# Reading a nanobody interface on a FeoA domain protein

An aspartate at the end of a strand is the landmark of this site on the target, a FeoA domain protein from Bacillota. The starting nanobody reaches it with both CDR1 and CDR2, and also covers nearby helices, strands and a short loop.

Target sequence: MPLTMAKAGERNLIKRVTGKDEVRRFLASLGFVEGESVTVVSEIAGNMILNIKDTRVALDKSMANRIMI

Starting nanobody: EVQLVESGGGLVQPGGSLRLSCAASRFPFAFRRMYWVRQAPGKGLEWVSEISSDGDETKYPDSVKGRFTISRDNAKNTLYLQMNSLRPEDTAVYYCAALLIDTSSPSGRPTFYRGQGTLVTVSS

Folding the sequences together gives this model.
């Protein structure tokens, strides 16, 4: 399912990242790759605040929809 | 350092139009949700518009819906606000904004960044 459907505080494993090569490369540069653990912290003004590799990242929800868990 | 520079404000009569621009640099603009907010004299900040990173989703409050149009050109790293049928109550300083993680904070606090603003005055 898309990461945007995950509950806050739940740890999830990334199954794949979809989209164009530029989008996938950008997300991979932030740590969003298959097998990596991600946790939703909160949602603010259409952005998801995420923990990945012990780092807080903000993504537009449209970008977070590309991350399948 | 994040940089946002608004322009296009000015004095206009009621019923007039203006187009605001926001030049963005030093962050990945094409992947970020963007916003317009405004502050009327003596009042707090009011949300005016919002656009998704790819431009496919736009949102407006009822106070401006049908009169204002947000758009973006990701190739030029520029955000726009077309304002039509302007009213005196639209008089404000207009800011473009983005929510980014403040990397100077150890915990990485979500922070709204905005530019210096551009003044729009609607008066006869």
């Amino acid at each position: 399912m898309p990461l945007t459907m995950a509950k806050a505080g739940e740890r999830n494993l990334i199954k794949r990242v979809t989209g164009k090569d530029e989008v996938r490369r950008f997300l991979a540069s932030l740590g969003f790759v298959e097998g990596e653990s991600v946790t939703v912290v909160s949602e603010i003004a259409g952005n998801m605040i995420l923990n990945i590799k012990d780092t807080r990242v903000a993504l537009d929800k449209s970008m977070a929809n590309r991350i399948m868990i | 350092e994040v940089q946002l520079v608004e322009s296009g404000g000015g004095l206009v009569q009621p019923g007039g139009s203006l187009r605001l621009s926001c030049a963005a640099s030093r962050f990945p603009f094409a992947f970020r949700r963007m916003y317009w907010v405004r502050q009327a004299p003596g009042k707090g900040l009011e949300w005016v518009s919002e656009i998704s990173s790819d431009g496919d989703e736009t949102k407006y409050p009822d106070s401006v819906k049908g009169r204002f149009t947000i758009s973006r050109d990701n190739a030029k790293n520029t955000l726009y606000l077309q304002m039509n049928s302007l009213r005196p109550e639209d008089t404000a300083v207009y800011y473009c904004a983005a929510l980014l993680i403040d990397t100077s904070s150890p915990s990485g606090r979500p922070t709204f960044y905005r530019g210096q603003g551009t003044l729009v005055t609607v008066s006869s």

However plausible they look, all structures and binding effects here are computed, not measured. Numbering runs sequentially along each chain rather than by an antibody scheme. Every substitution is in the nanobody, and each mutant is built on and compared with the best design so far, called the working design.

## CDR3 and CDR1 on the strands and helix

The first mutant is L99Y, in CDR3, where the leucine rests against target Ile44 and Asn47. With tyrosine there, binding drops sharply, per model. No reliable pose emerges, so it is only an inference that the ring fits poorly where leucine sat.

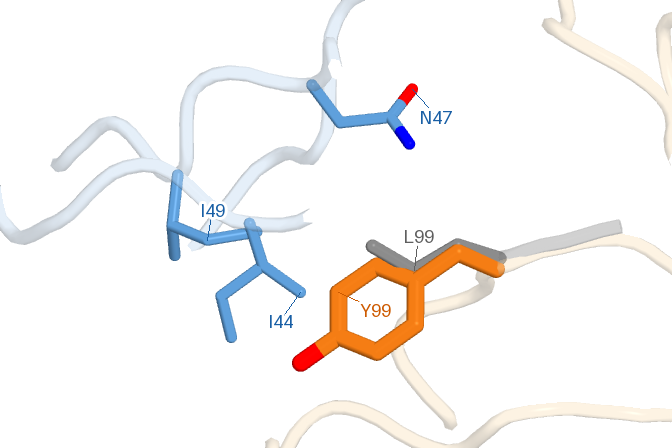
L99Y beside target Ile44, Asn47 and Ile49, with the old side chain gray, the new one orange and target residues blue. The close-ups each come from a single predicted structure, whose polar contacts are dashed; only those that persist from model to model count as bonds in the text.

Next, A30R in CDR1 comes with S107G in CDR3. Ala30 has no lasting contact, and Ser107 grazes target Arg56. On this prediction, the pair would make binding stronger, and both enter the working design. Arg30 lies against target Glu22 and forms a salt bridge, while Gly107 still only grazes Arg56. The charge pair is the likelier explanation, though neither substitution is tested alone.

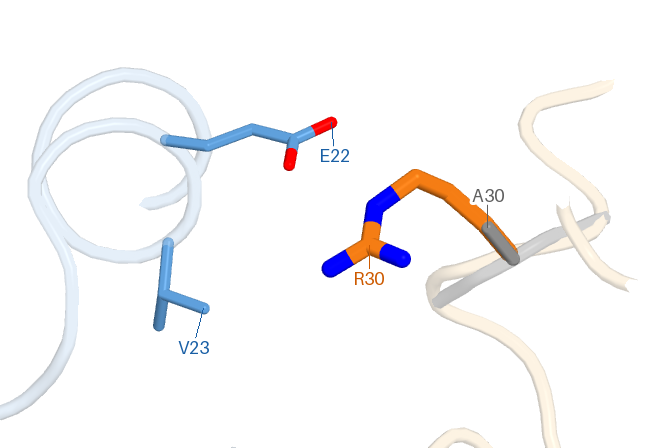
A30R with target Glu22 and Val23.

R32T and S105A alter the same loops. Arg32 hydrogen-bonds to the backbone of target Ala58, and Ser105 makes no consistent contact. The pair renders the nanobody a more potent binder in the model, and both are kept. Neither new residue engages the target, so the contacts do not explain the gain.

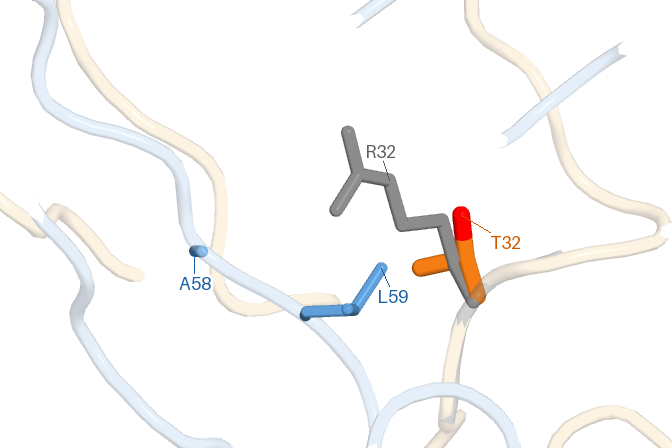
R32T with target Ala58 and Leu59.

## Around target Asp60 and along the rim

S53N in CDR2 is paired with P110V in CDR3. Ser53 sits against target Asp60 and hydrogen-bonds to it and Ser62, while Pro110 covers target Ile44 and Ile49. Introducing both is predicted to lower binding greatly. Asn53 keeps the backbone bond to Asp60 and the bond to Ser62, and reaches target Met63, but loses the side-chain bond to Asp60. Val110 holds only Ile49, and nanobody Phe112 loses its contact with target Ala45. Either site could be responsible.

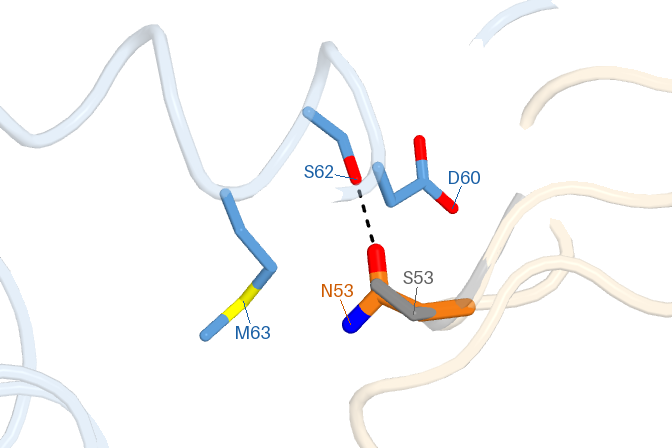
S53N with target Asp60, Ser62 and Met63.

In CDR1, R30A replaces the arginine paired with target Glu22, and T32H replaces a threonine with no stable contact. With both in place, modelled binding drops. Ala30 no longer engages the target, and His32 merely brushes target Ala58. Losing the salt bridge is a plausible cause, although histidine may contribute.

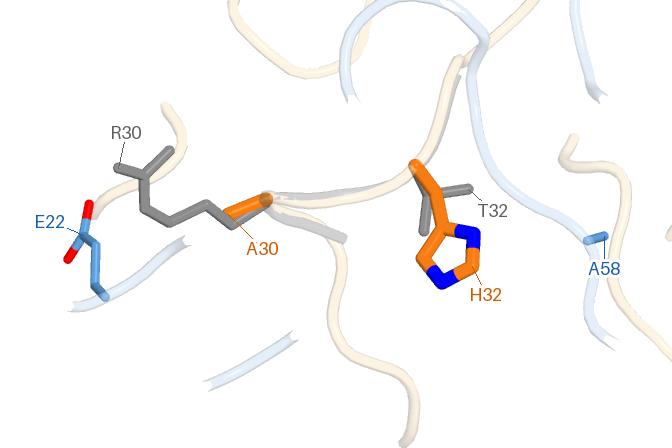
R30A and T32H with target Glu22 and Ala58.

S53L and D54H change neighbours in CDR2: the serine bonded to target Asp60 and Ser62, and an aspartate that skims target Ser62 and Arg66. On this prediction, they would make binding much weaker. Leu53 leans on target Asp60 and Met63 without hydrogen bonds, and His54 makes no lasting contact. Nanobody Phe31 also loses target Val23, and nanobody Arg33 loses its bond to the backbone of target Gly46, suggesting that the disturbance spreads into CDR1.

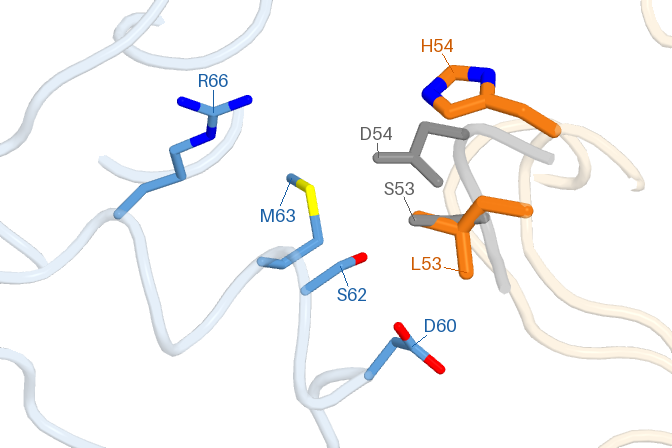
S53L and D54H with target Asp60, Ser62, Met63 and Arg66.

E50H in CDR2 accompanies G108D in CDR3. Glu50 lightly touches target Ala45 and Gly46, as Gly108 does target Arg56. The combination renders the nanobody less potent in predicted binding. His50 has no steady partner, and Asp108 forms no salt bridge despite lying near Arg56. Such faint contacts leave the loss unexplained.

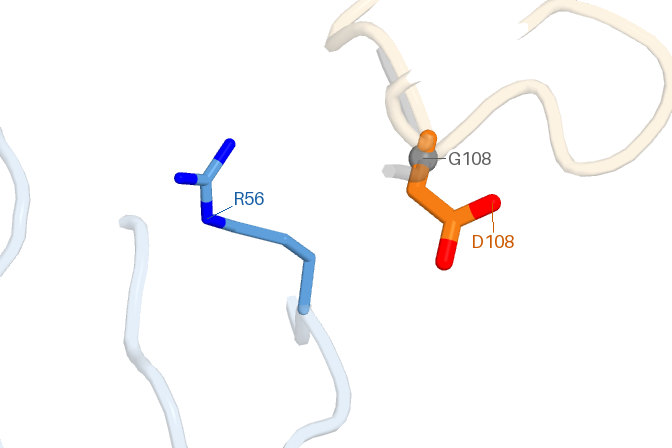
G108D with target Arg56.

S53F changes only the serine that hydrogen-bonds to target Asp60 and Ser62. Introducing it is expected to raise binding, and Phe53 joins the working design. The backbone bond to Asp60 survives, and the ring settles against target Val23, Asp60, Ser62 and Met63. Covering the nonpolar valine and methionine probably more than repays the lost hydroxyl bonds.

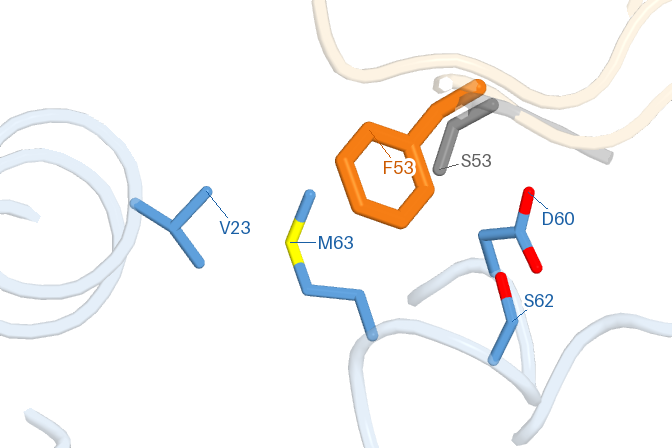
S53F with target Val23, Asp60, Ser62 and Met63.

## The target's Ala45 loop and flanking strands

L99E and I101V both fall in CDR3. Leu99 meets target Ile44 and Asn47, and Ile101 lies along target Arg56, Val57 and Ala58. When they are tried together, binding falls steeply, per model. Glu99 keeps Ile44 and hydrogen-bonds to Asn47, while Val101 loses Val57. Nanobody Tyr35 gives up its bonds to target Asn47 and the Ala45 backbone, and nanobody Phe112 leaves Ala45. A partly buried charge may be upsetting this network, though the shorter valine could also matter.

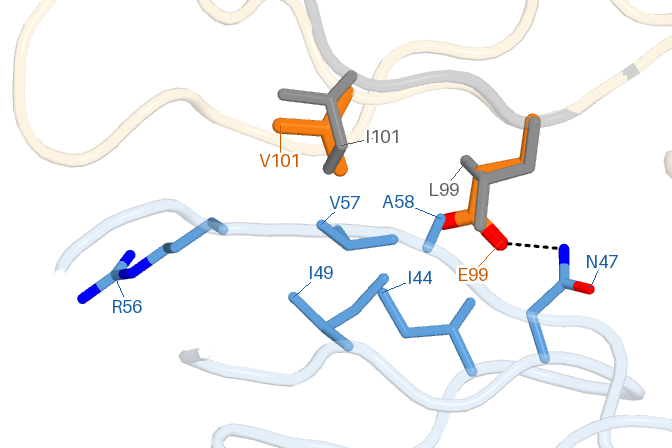
L99E and I101V with target Ile44, Asn47, Ile49, Arg56, Val57 and Ala58.

L99A shortens that same leucine on target Ile44 and Asn47. On this prediction, it would make binding far weaker. Ala99 scarcely reaches target Asn47 and Ala58. Nanobody Phe112 shifts from target Ala45 to Ile44, and nanobody Tyr35 loses its bond to the Ala45 backbone. Taken with the tyrosine result, this suggests that leucine's size and shape both fill the space and support its neighbours.

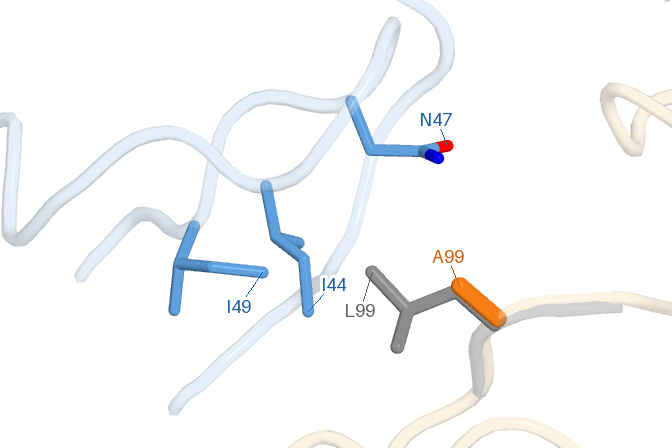
L99A with target Ile44, Asn47 and Ile49.

R33Q in CDR1 is combined with L99D. Arg33 forms a salt bridge with target Asp60 and bonds to the backbone of target Gly46, while Leu99 covers target Ile44 and Asn47. The pair renders the nanobody a far less potent binder in the model. There is no trustworthy pose to inspect. Removing a charge pair and putting an acid beside a nonpolar residue could each be costly.

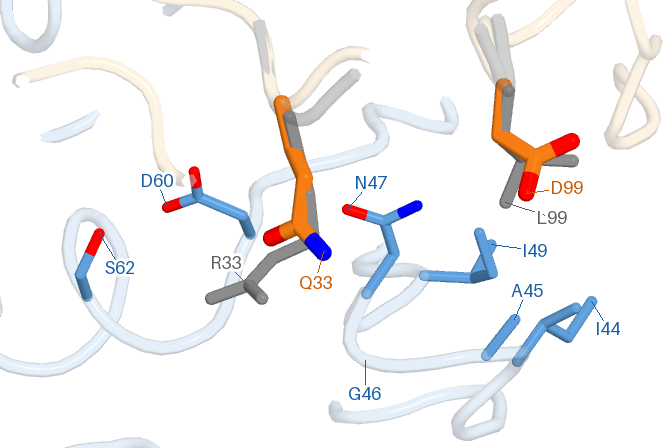
R33Q and L99D with target residues including Ile44, Gly46, Asn47 and Asp60.

E50M replaces the CDR2 glutamate at the edge of target Ala45 and Gly46. Introducing it is predicted to leave binding about the same, so Glu50 stays. Met50 only grazes Ala45, which suggests that neither side chain contributes much directly.

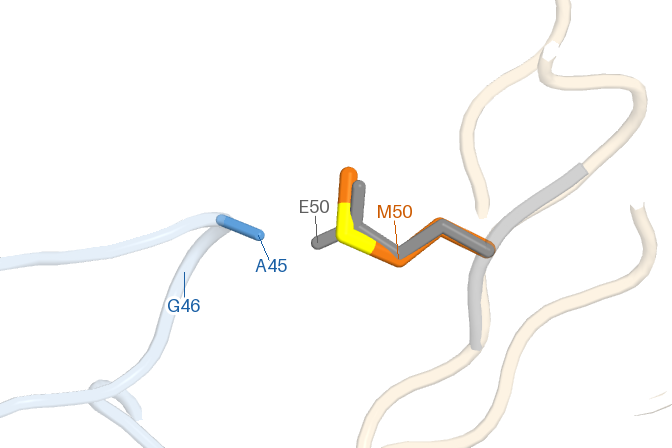
E50M with target Ala45 and Gly46.

## The helical patch and the strand surface

F53M is tried with P110L. Phe53 spans target Val23, Asp60, Ser62 and Met63, and Pro110 rests on target Ile44 and Ile49. Computed binding drops a long way. Met53 retains the backbone bond and touches Asp60 and Met63, but misses Val23 and Ser62. Leu110 keeps only Ile49, while nanobody Leu99 and Phe112 lose target Asn47 and Ala45, respectively. Both patches appear to loosen, so the blame cannot be assigned.

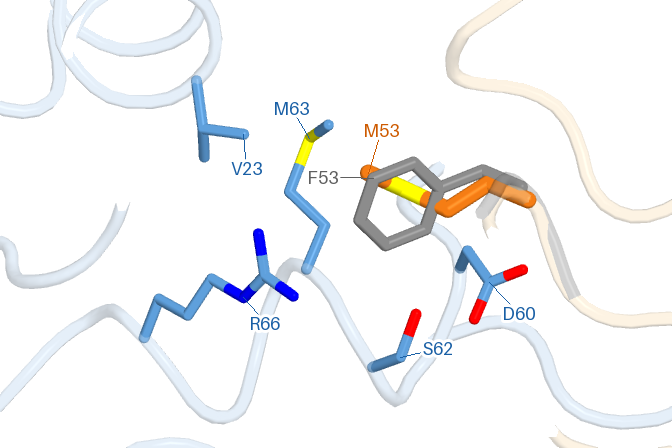
F53M with target Val23, Asp60, Ser62, Met63 and Arg66.

P28M and R30W change CDR1, where Pro28 sits on target Phe26 and Arg30 pairs with target Glu22. On this prediction, they would make binding weaker. Met28 still meets Phe26, but Trp30 finds no stable contact, and nanobody Phe31 loses Glu22. This again fits a preference for positive charge at position 30, without isolating it.

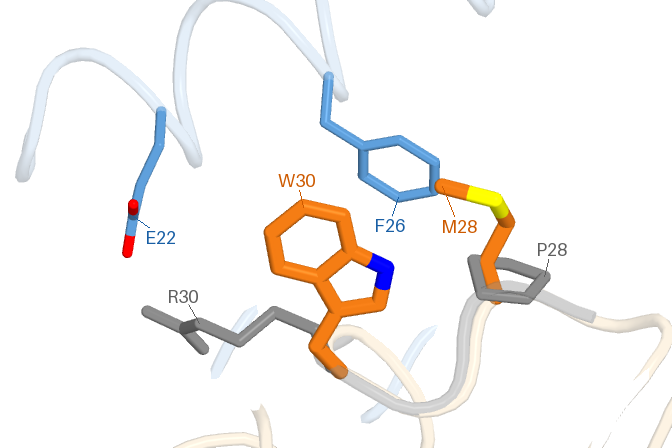
P28M and R30W with target Glu22 and Phe26.

P110M alone replaces the CDR3 proline on target Ile44 and Ile49. It renders the nanobody much less potent in modelled binding. Met110 touches both isoleucines, so the contacts offer no explanation. Proline may hold the loop in shape by restricting its backbone, which would also fit the valine and leucine mutants.

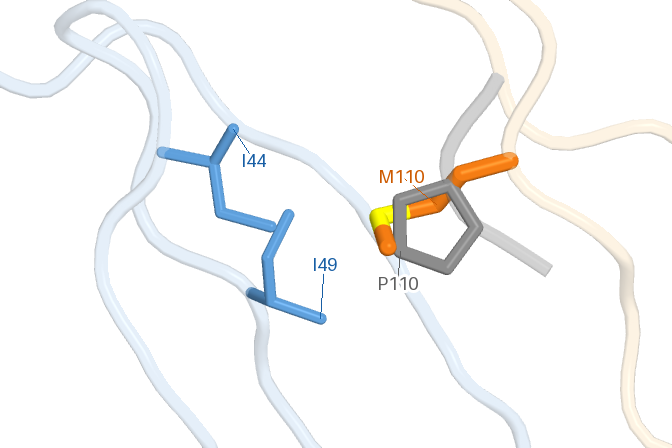
P110M with target Ile44 and Ile49.

F53S with I101V replaces the ring on target Val23, Asp60, Ser62 and Met63 and shortens the isoleucine along target Arg56, Val57 and Ala58. Introducing both is expected to lower binding substantially. Ser53 regains its side-chain hydrogen bonds but gives up Val23 and Met63, while Val101 keeps the same partners. The earlier S53F result points to the missing ring, though valine may add to the loss.

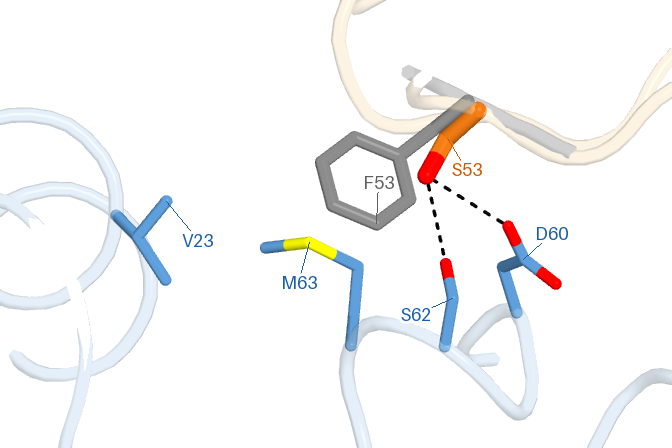
F53S with target Val23, Asp60, Ser62 and Met63.

## The whole interface

The best design carries A30R, R32T, S53F, S105A and S107G. It is predicted to bind far better than the starting nanobody, with a confidently modelled interface.

Final nanobody: EVQLVESGGGLVQPGGSLRLSCAASRFPFRFTRMYWVRQAPGKGLEWVSEISFDGDETKYPDSVKGRFTISRDNAKNTLYLQMNSLRPEDTAVYYCAALLIDTSAPGGRPTFYRGQGTLVTVSS

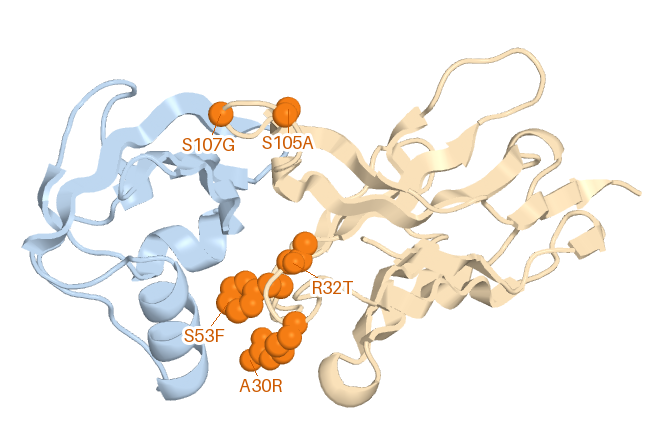
The final complex, with the target pale blue, the nanobody pale orange and side chains that differ from the start as orange spheres.

On the target's helices, the predictions favor aromatic cover: nanobody Phe53 over target Val23 and Met63, alongside nanobody Phe31, which shares target Phe26 with nanobody Pro28. On the strands they favor closely fitting nonpolar residues, especially nanobody Leu99 and Pro110 around target Ile44. Nanobody Ile101 belongs here too, though it is never changed alone.

The favored designs also meet the target's acids with arginines, placing nanobody Arg33 at Asp60 and Arg30 at Glu22, although that evidence comes from paired substitutions. They keep nanobody Tyr35 hydrogen-bonded to target Ala45 and Asn47. The predictions argue against a tiny, aromatic or acidic side chain at nanobody position 99, against replacing the proline at 110, and against giving up the ring at 53.